The target is a bacterial glutaredoxin domain-containing protein.

Target sequence: MKNIIWTKANCSYCRNAKSMLDEEDIEYEVRLVDEIKWTNDDMLVMAPNELTYPQIFLGEKHVGGCDDLEAYLMLREMGIDT

Starting binder sequence: NPLTVAQERRKLERMSRVTTAIAGRTRARAAARGGRYTPQDEAAMRNAALLDRLIRQRLEELAQ

Modelled complex:
Amino acid sequence: MKNIIWTKANCSYCRNAKSMLDEEDIEYEVRLVDEIKWTNDDMLVMAPNELTYPQIFLGEKHVGGCDDLEAYLMLREMGIDT
Amino acid sequence: NPLTVAQERRKLERMSRVTTAIAGRTRARAAARGGRYTPQDEAAMRNAALLDRLIRQRLEELAQ
Repeated sequence: MKNIIWTKANCSYCRNAKSMLDEEDIEYEVRLVDEIKWTNDDMLVMAPNELTYPQIFLGEKHVGGCDDLEAYLMLREMGIDT
Repeated sequence: NPLTVAQERRKLERMSRVTTAIAGRTRARAAARGGRYTPQDEAAMRNAALLDRLIRQRLEELAQ
């Protein structure tokens, strides 16, 4: 299963999320929503009703945005695998 | 190198702010949908509650 981060240009939360994934040595595919290769509708198929970027998937798990990723990693560090 | 007590306390306080933001955003999303919580919203609320409990426990331990 692939890990995916949906991003936009000029997105500081996206850079922060990538940094967190990199620090954890988690490999991931970047899907930049530029309305050419990836559209916002493409992201919404995977993450319906989400209004913000980034949106992060670890395998089949929709982790959420940047704050959700930080919480997920904090729980994992404390020994809780959600 | 392990974190000092002061470093760990600051990390836990930052984590507490993240936890609060997640819970707030989740409630706002549900309110925008007429109060309906999706399974993703419910998972986010459970994770926030669990983190809040764990963070408080650790802060109390560090205050000893």

All structures and outcomes here are a model's predictions, plausible but never checked by measurement.

Q: In the first trial, can replacing binder Lys11 with Arg be regarded as beneficial for engaging the target?

A: Yes, it is predicted to be beneficial. On the binder's first helix, Arg11 keeps lysine's salt bridge to target Glu77 and also rests against target Met74, perhaps through its longer reach. This design becomes the template, the best so far, on which further replacements are made.

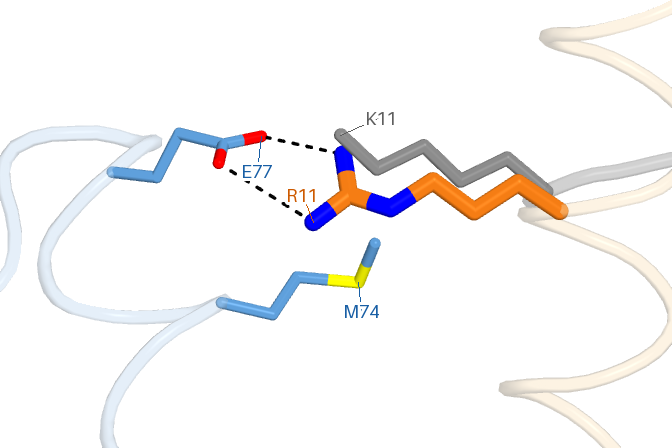
Lys11 (gray) to Arg (orange), with target Met74 and Glu77 (blue). The close-ups each come from a single predicted structure, whose polar contacts are dashed; the text follows the consensus of the predictions, so the two can differ.

Q: How does predicted affinity change with Gln40 to Arg, on the second helix?

A: It holds steady. Glutamine hydrogen-bonds to the backbone of target His62, while arginine bonds to that histidine and forms salt bridges with target Glu50 and Asp68. The added pairing brings no clear benefit, so the template stays.

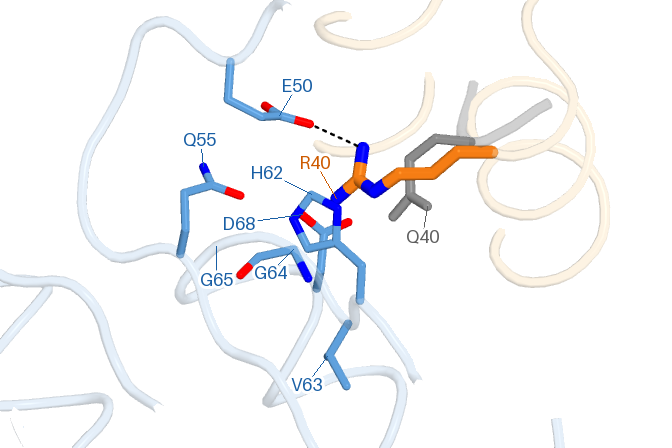
Gln40 to Arg, with target Glu50, His62 and Asp68.

Q: Could you tell me how binding shifts, if at all, with Met15 to Ile?

A: Predicted binding shifts downward, and the template keeps methionine. Both side chains reach from the first helix to target Glu70 and Met74, so the contacts leave the drop unexplained.

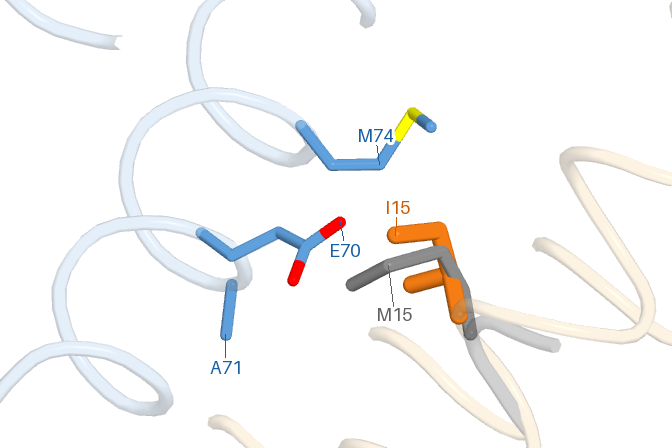
Met15 to Ile, with target Glu70, Ala71 and Met74.

Q: If Met15 to Ile, Val18 to Arg and Gln40 to Arg were the only differences from the template, would binding remain the same?

A: No, it is predicted to increase. The binder repositions, and Ile15 meets target Met74 and Met78, where methionine met Glu70 and Met74. Val18 touched target Asp67, whereas Arg18 lies along target Met74 and pairs with Glu70. Arg40 trades target His62 for salt bridges to Glu50 and Asp68.

Arginines plausibly suit this acidic surface, but Arg18 is never tried alone, so the credit belongs to the combination. All three replacements enter the template.

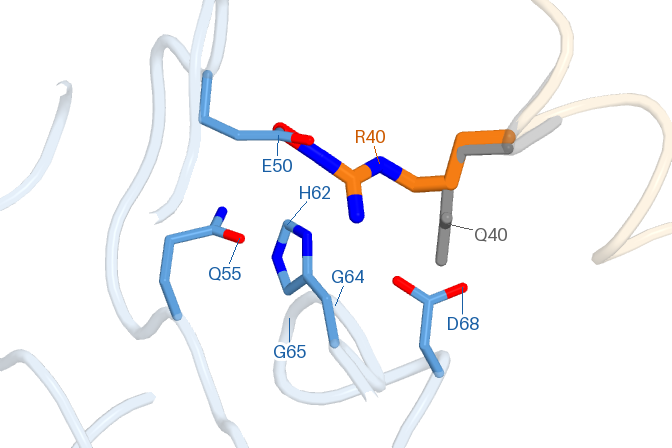
Gln40 to Arg, with the old binder laid onto the new pose near target Glu50, His62 and Asp68.

Q: Should I expect Glu8 to Asp to leave binding intact, or change it?

A: Expect it to leave binding intact. Neither acid makes lasting contact with the target from this first-helix position, and Glu8 stays.

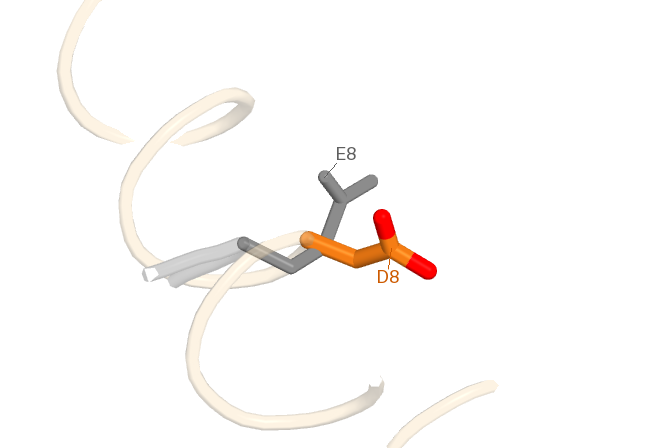
Glu8 to Asp, with no target residue close enough to draw.

Q: Can Arg11 to Glu be regarded as beneficial?

A: No, it is predicted to be severely detrimental. Arg11 forms a salt bridge with target Glu77, while the variant cannot be placed reliably on the target. Repulsion between the acids is a likely cause.

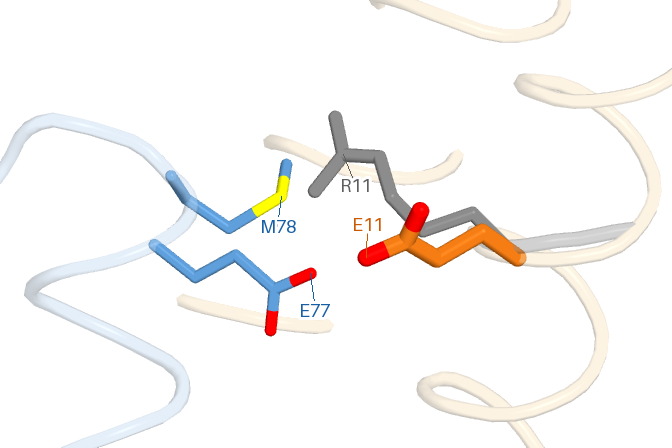
Arg11 to Glu, laid onto the earlier pose beside target Glu77 and Met78.

Q: What change in predicted affinity results from Leu51 to Met?

A: It falls sharply. On the second helix, Leu51 nestles against target Ala71, Met74 and Leu75, but with methionine the model finds no dependable arrangement. Since both are hydrophobic, this patch may require leucine's particular shape.

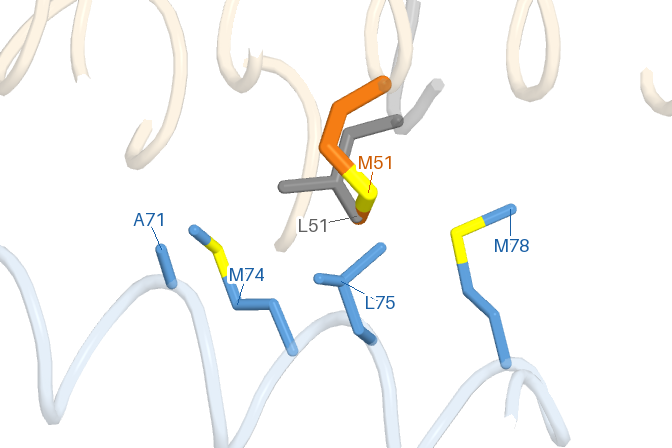
Leu51 to Met, with target Ala71, Met74, Leu75 and Met78.

Q: How does binding shift, if at all, in the Arg25 to Met variant?

A: Modelled binding shifts far downward. Arg25, on the first helix, forms a salt bridge with target Asp67, which uncharged methionine only grazes. Binder Ile22 also loses target Ala71. The missing charge probably matters most.

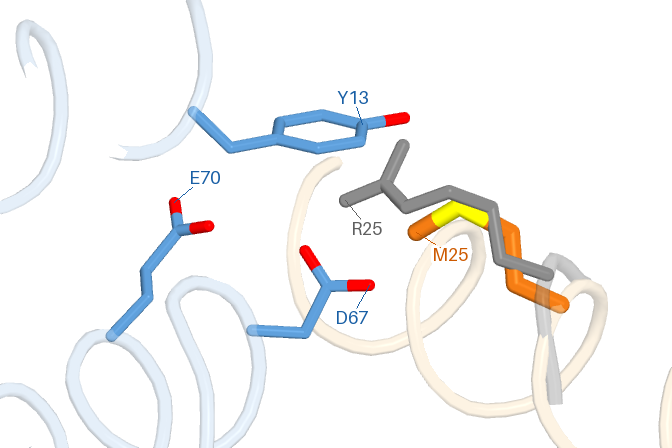
Arg25 to Met, with target Tyr13, Asp67 and Glu70.

Q: If a trial changed only Ile22 to Phe, Arg40 to Glu and Arg58 to Lys, would binding stay the same?

A: No, it is predicted to decrease. Phe22 retains target Asp67 and Glu70 but exchanges Ala71 for Met74. Glu40 forfeits the salt bridges to target Glu50 and Asp68, and Lys58 touches target Met78 without arginine's hydrogen bond to its backbone. Binder Arg25 also loses its pairing with target Asp67. Adding an acid near acids looks unfavorable, though no replacement is isolated here.

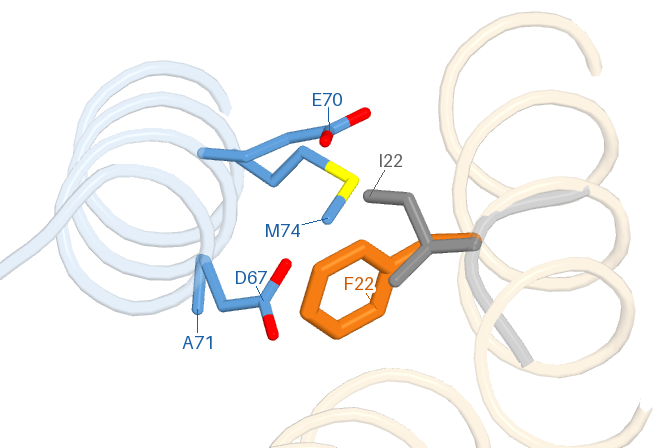
Ile22 to Phe, with the old binder laid onto the new pose near target Asp67, Glu70, Ala71 and Met74.

Q: Should I expect binder Asp52 to Phe to preserve binding, or change it?

A: Expect a change for the better, and Phe52 joins the template. Neither residue at this second-helix position holds a contact with the target, so contacts do not explain the gain. Removing a negative charge may help against an acidic partner.

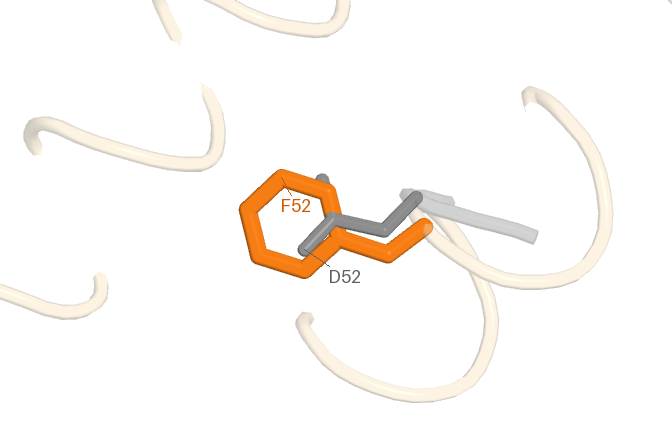
Asp52 to Phe, with no target residue within drawing range.

Q: Can Ala44 to Leu be considered beneficial for engaging the target?

A: No, it is predicted to be inconsequential, and Ala44 stays. From the second helix, alanine just brushes target Asp68, while leucine leans on Asp67 and Asp68. Charged partners presumably offer a hydrophobic side chain little reward.

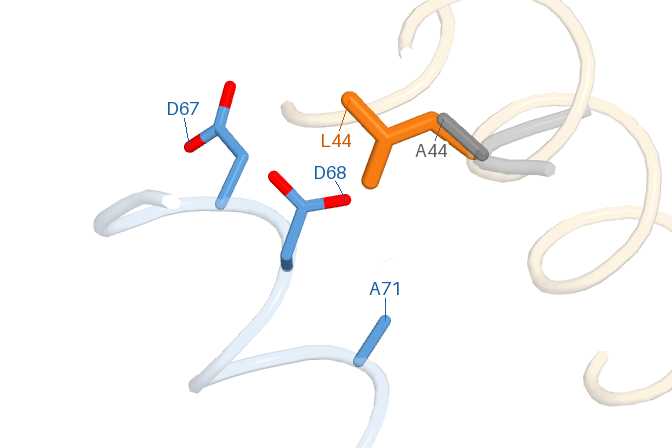
Ala44 to Leu, with target Asp67, Asp68 and Ala71.

Q: What happens to predicted affinity with Ile22 to Asn, Arg40 to His and Leu54 to Met together?

A: It falls steeply. Asn22 hydrogen-bonds to target Glu70, replacing isoleucine's packing against Asp67 and Glu70. In the current template, Arg40 pairs with target Glu50 and hydrogen-bonds to His62 and the Val63 backbone; His40 instead touches target Tyr13 and Thr52. Met54 keeps target Ile80 but swaps Met78 for Leu75. Losing the arginine's network may contribute, but this trial cannot apportion blame.

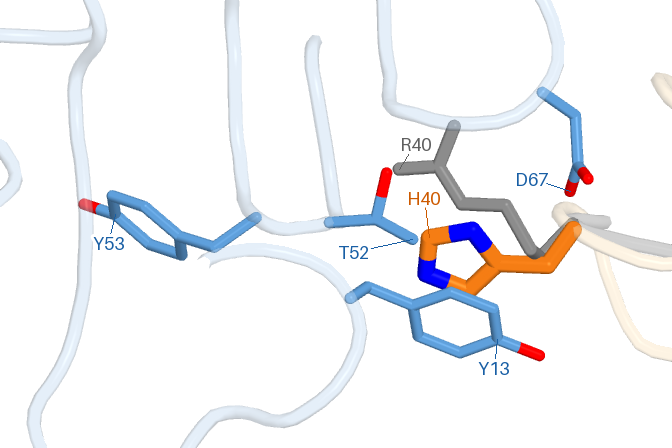
Arg40 to His, with the old binder laid onto the new pose near target Tyr13, Thr52, Tyr53 and Asp67.

Q: Can you tell me how binding shifts, if at all, with Leu51 to Phe?

A: Predicted binding shifts far downward. The ring keeps leucine's contacts with target Ala71, Met74 and Leu75 and adds Met78. Elsewhere, despite some new polar contacts, binder Leu12 loses target Met78, and binder Arg40 loses its hydrogen bonds to target His62 and Val63. The extra bulk may disturb how the helices sit.

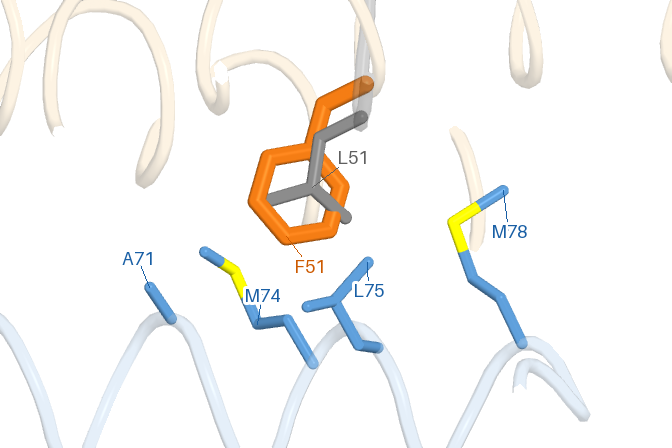
Leu51 to Phe, with target Ala71, Met74, Leu75 and Met78.

Q: If Ile22 to Asn, Leu51 to Ile and Ile55 to Tyr were the only differences from the template, would binding remain the same?

A: No, it is predicted to decrease greatly. In the template, Ile22 meets target Asp67 and Glu70, Leu51 sits on the hydrophobic patch, and Ile55 skims target Met78. The variant has no trustworthy placement to compare. Losing Leu51 is a reasonable suspect given earlier trials, but the other replacements could also matter.

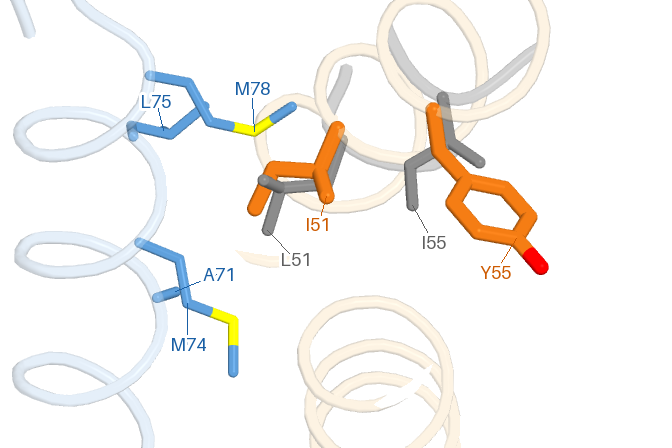
Leu51 to Ile and Ile55 to Tyr, with target Ala71, Met74, Leu75 and Met78.

Q: Should I expect Ala28 to Gly to leave binding intact, or alter it?

A: Expect binding to remain intact. Neither residue engages the target from this first-helix position. Glycine can loosen a helix, but no cost is evident, and the template keeps alanine.

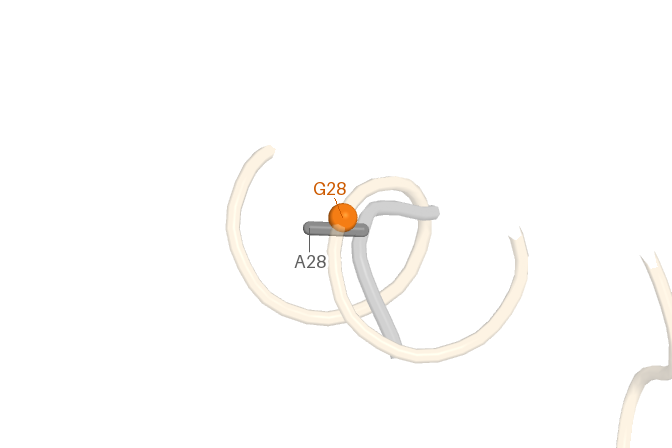
Ala28 to Gly, with no target residue near enough to show.

Q: Can Asp41 to Glu be regarded as beneficial?

A: No, it is computed to be inconsequential. The replacement preserves the charge at a second-helix position with no persistent target contact before or after. Asp41 stays.

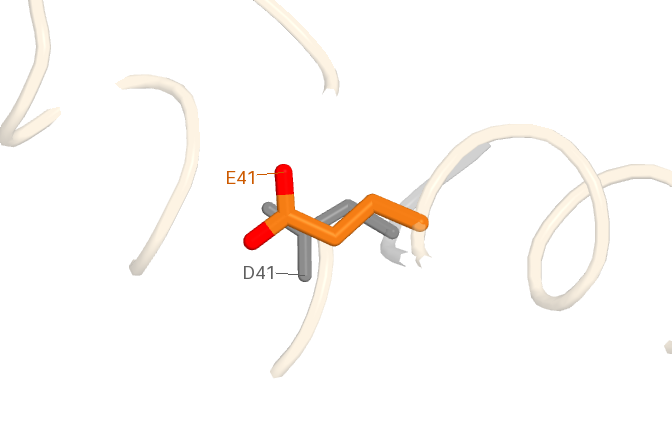
Asp41 to Glu, with no target residue close enough to draw.

Q: How would you describe the change in predicted affinity from Arg25 to Ile?

A: It falls a long way. Isoleucine scarcely reaches target Asp67, and the salt bridges to that acid from binder Arg25 and Arg29 disappear. Binder Arg40 gains a pairing with target Asp68 but loses its hydrogen bonds to His62 and Val63. As with methionine, the result suggests that position 25 needs its positive charge.

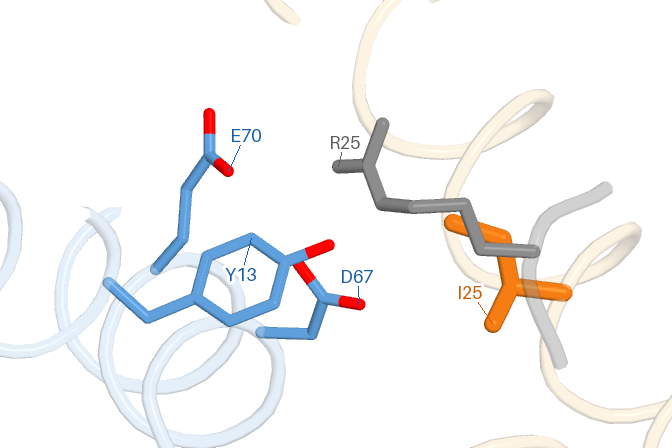
Arg25 to Ile, with target Tyr13, Asp67 and Glu70.

Q: How does binding shift, if at all, with Val5 to Pro?

A: Predicted binding doesn't appreciably shift, and Val5 stays. Neither residue holds on to the target, and proline is often tolerated near the start of a helix, as it is here. Binder Arg11 exchanges its salt bridge with target Glu77 for a hydrogen bond to that residue's backbone.

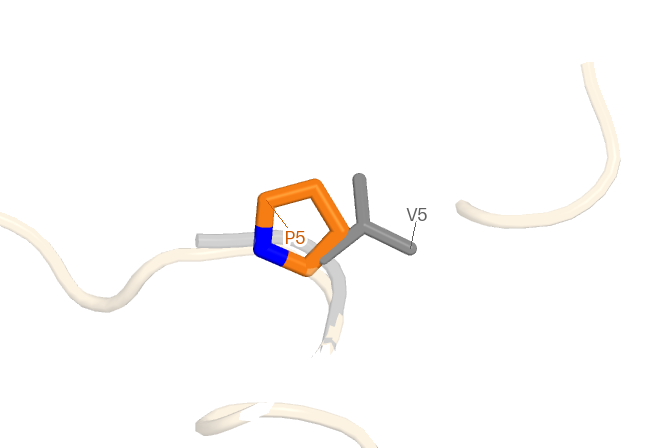
Val5 to Pro, with no target residue within drawing range.

Q: Should I expect Arg53 to Ala to leave binding intact, or change it?

A: Expect it to leave binding intact. Neither side chain makes sustained target contact from this spot on the second helix, which suggests that an arginine's value depends on its location. The template is unchanged.

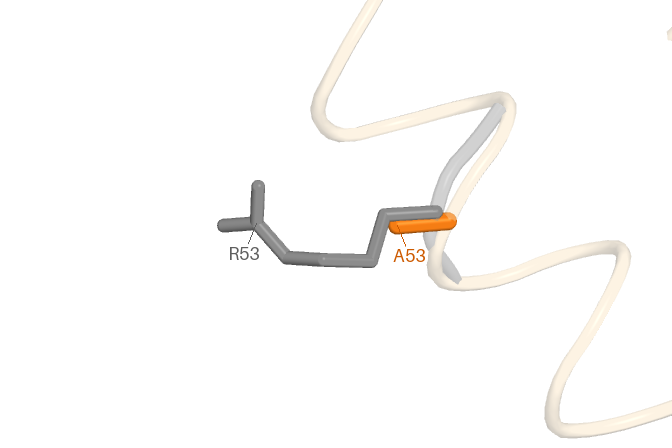
Arg53 to Ala, with no target residue near enough to show.

Q: Which design is best overall?

A: It carries Lys11 to Arg, Met15 to Ile, Val18 to Arg, Gln40 to Arg and Asp52 to Phe. Its predicted binding is far better than the starting design's, and its interface is modelled with confidence.

Final binder sequence: NPLTVAQERRRLERISRRTTAIAGRTRARAAARGGRYTPRDEAAMRNAALLFRLIRQRLEELAQ

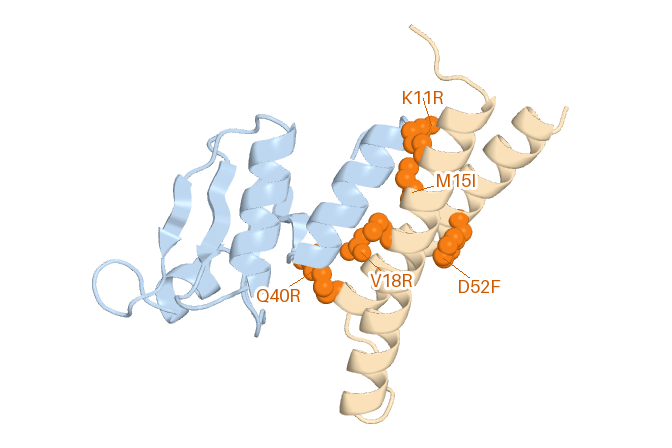
The final complex, with the target pale blue, the binder pale orange and side chains that differ from the start as orange spheres.

Q: What does this target want from a binder?

A: The predictions favor long, positive side chains facing its acids. Binder Arg11 and Arg14 pair with target Glu77, binder Arg18 with target Glu70, and binder Arg25 and Arg29 with target Asp67. Binder Arg40 reaches target Glu50, His62 and Val63, although it brings no gain when introduced alone.

They also favor well-fitted aliphatic side chains on the target's patch of Ala71, Met74, Leu75, Met78 and Ile80. Binder Leu51 is central, accompanied by Leu12, Ile15, Leu50 and Leu54, with Ile15 succeeding only in combination. Outside the contacts, phenylalanine is preferred to aspartate at binder position 52, while the other replacements tried away from the interface change little.

The predictions argue against an acid at binder position 11 and possibly 40, an uncharged hydrophobic residue at 25, and trading Leu51 even for another hydrophobic side chain.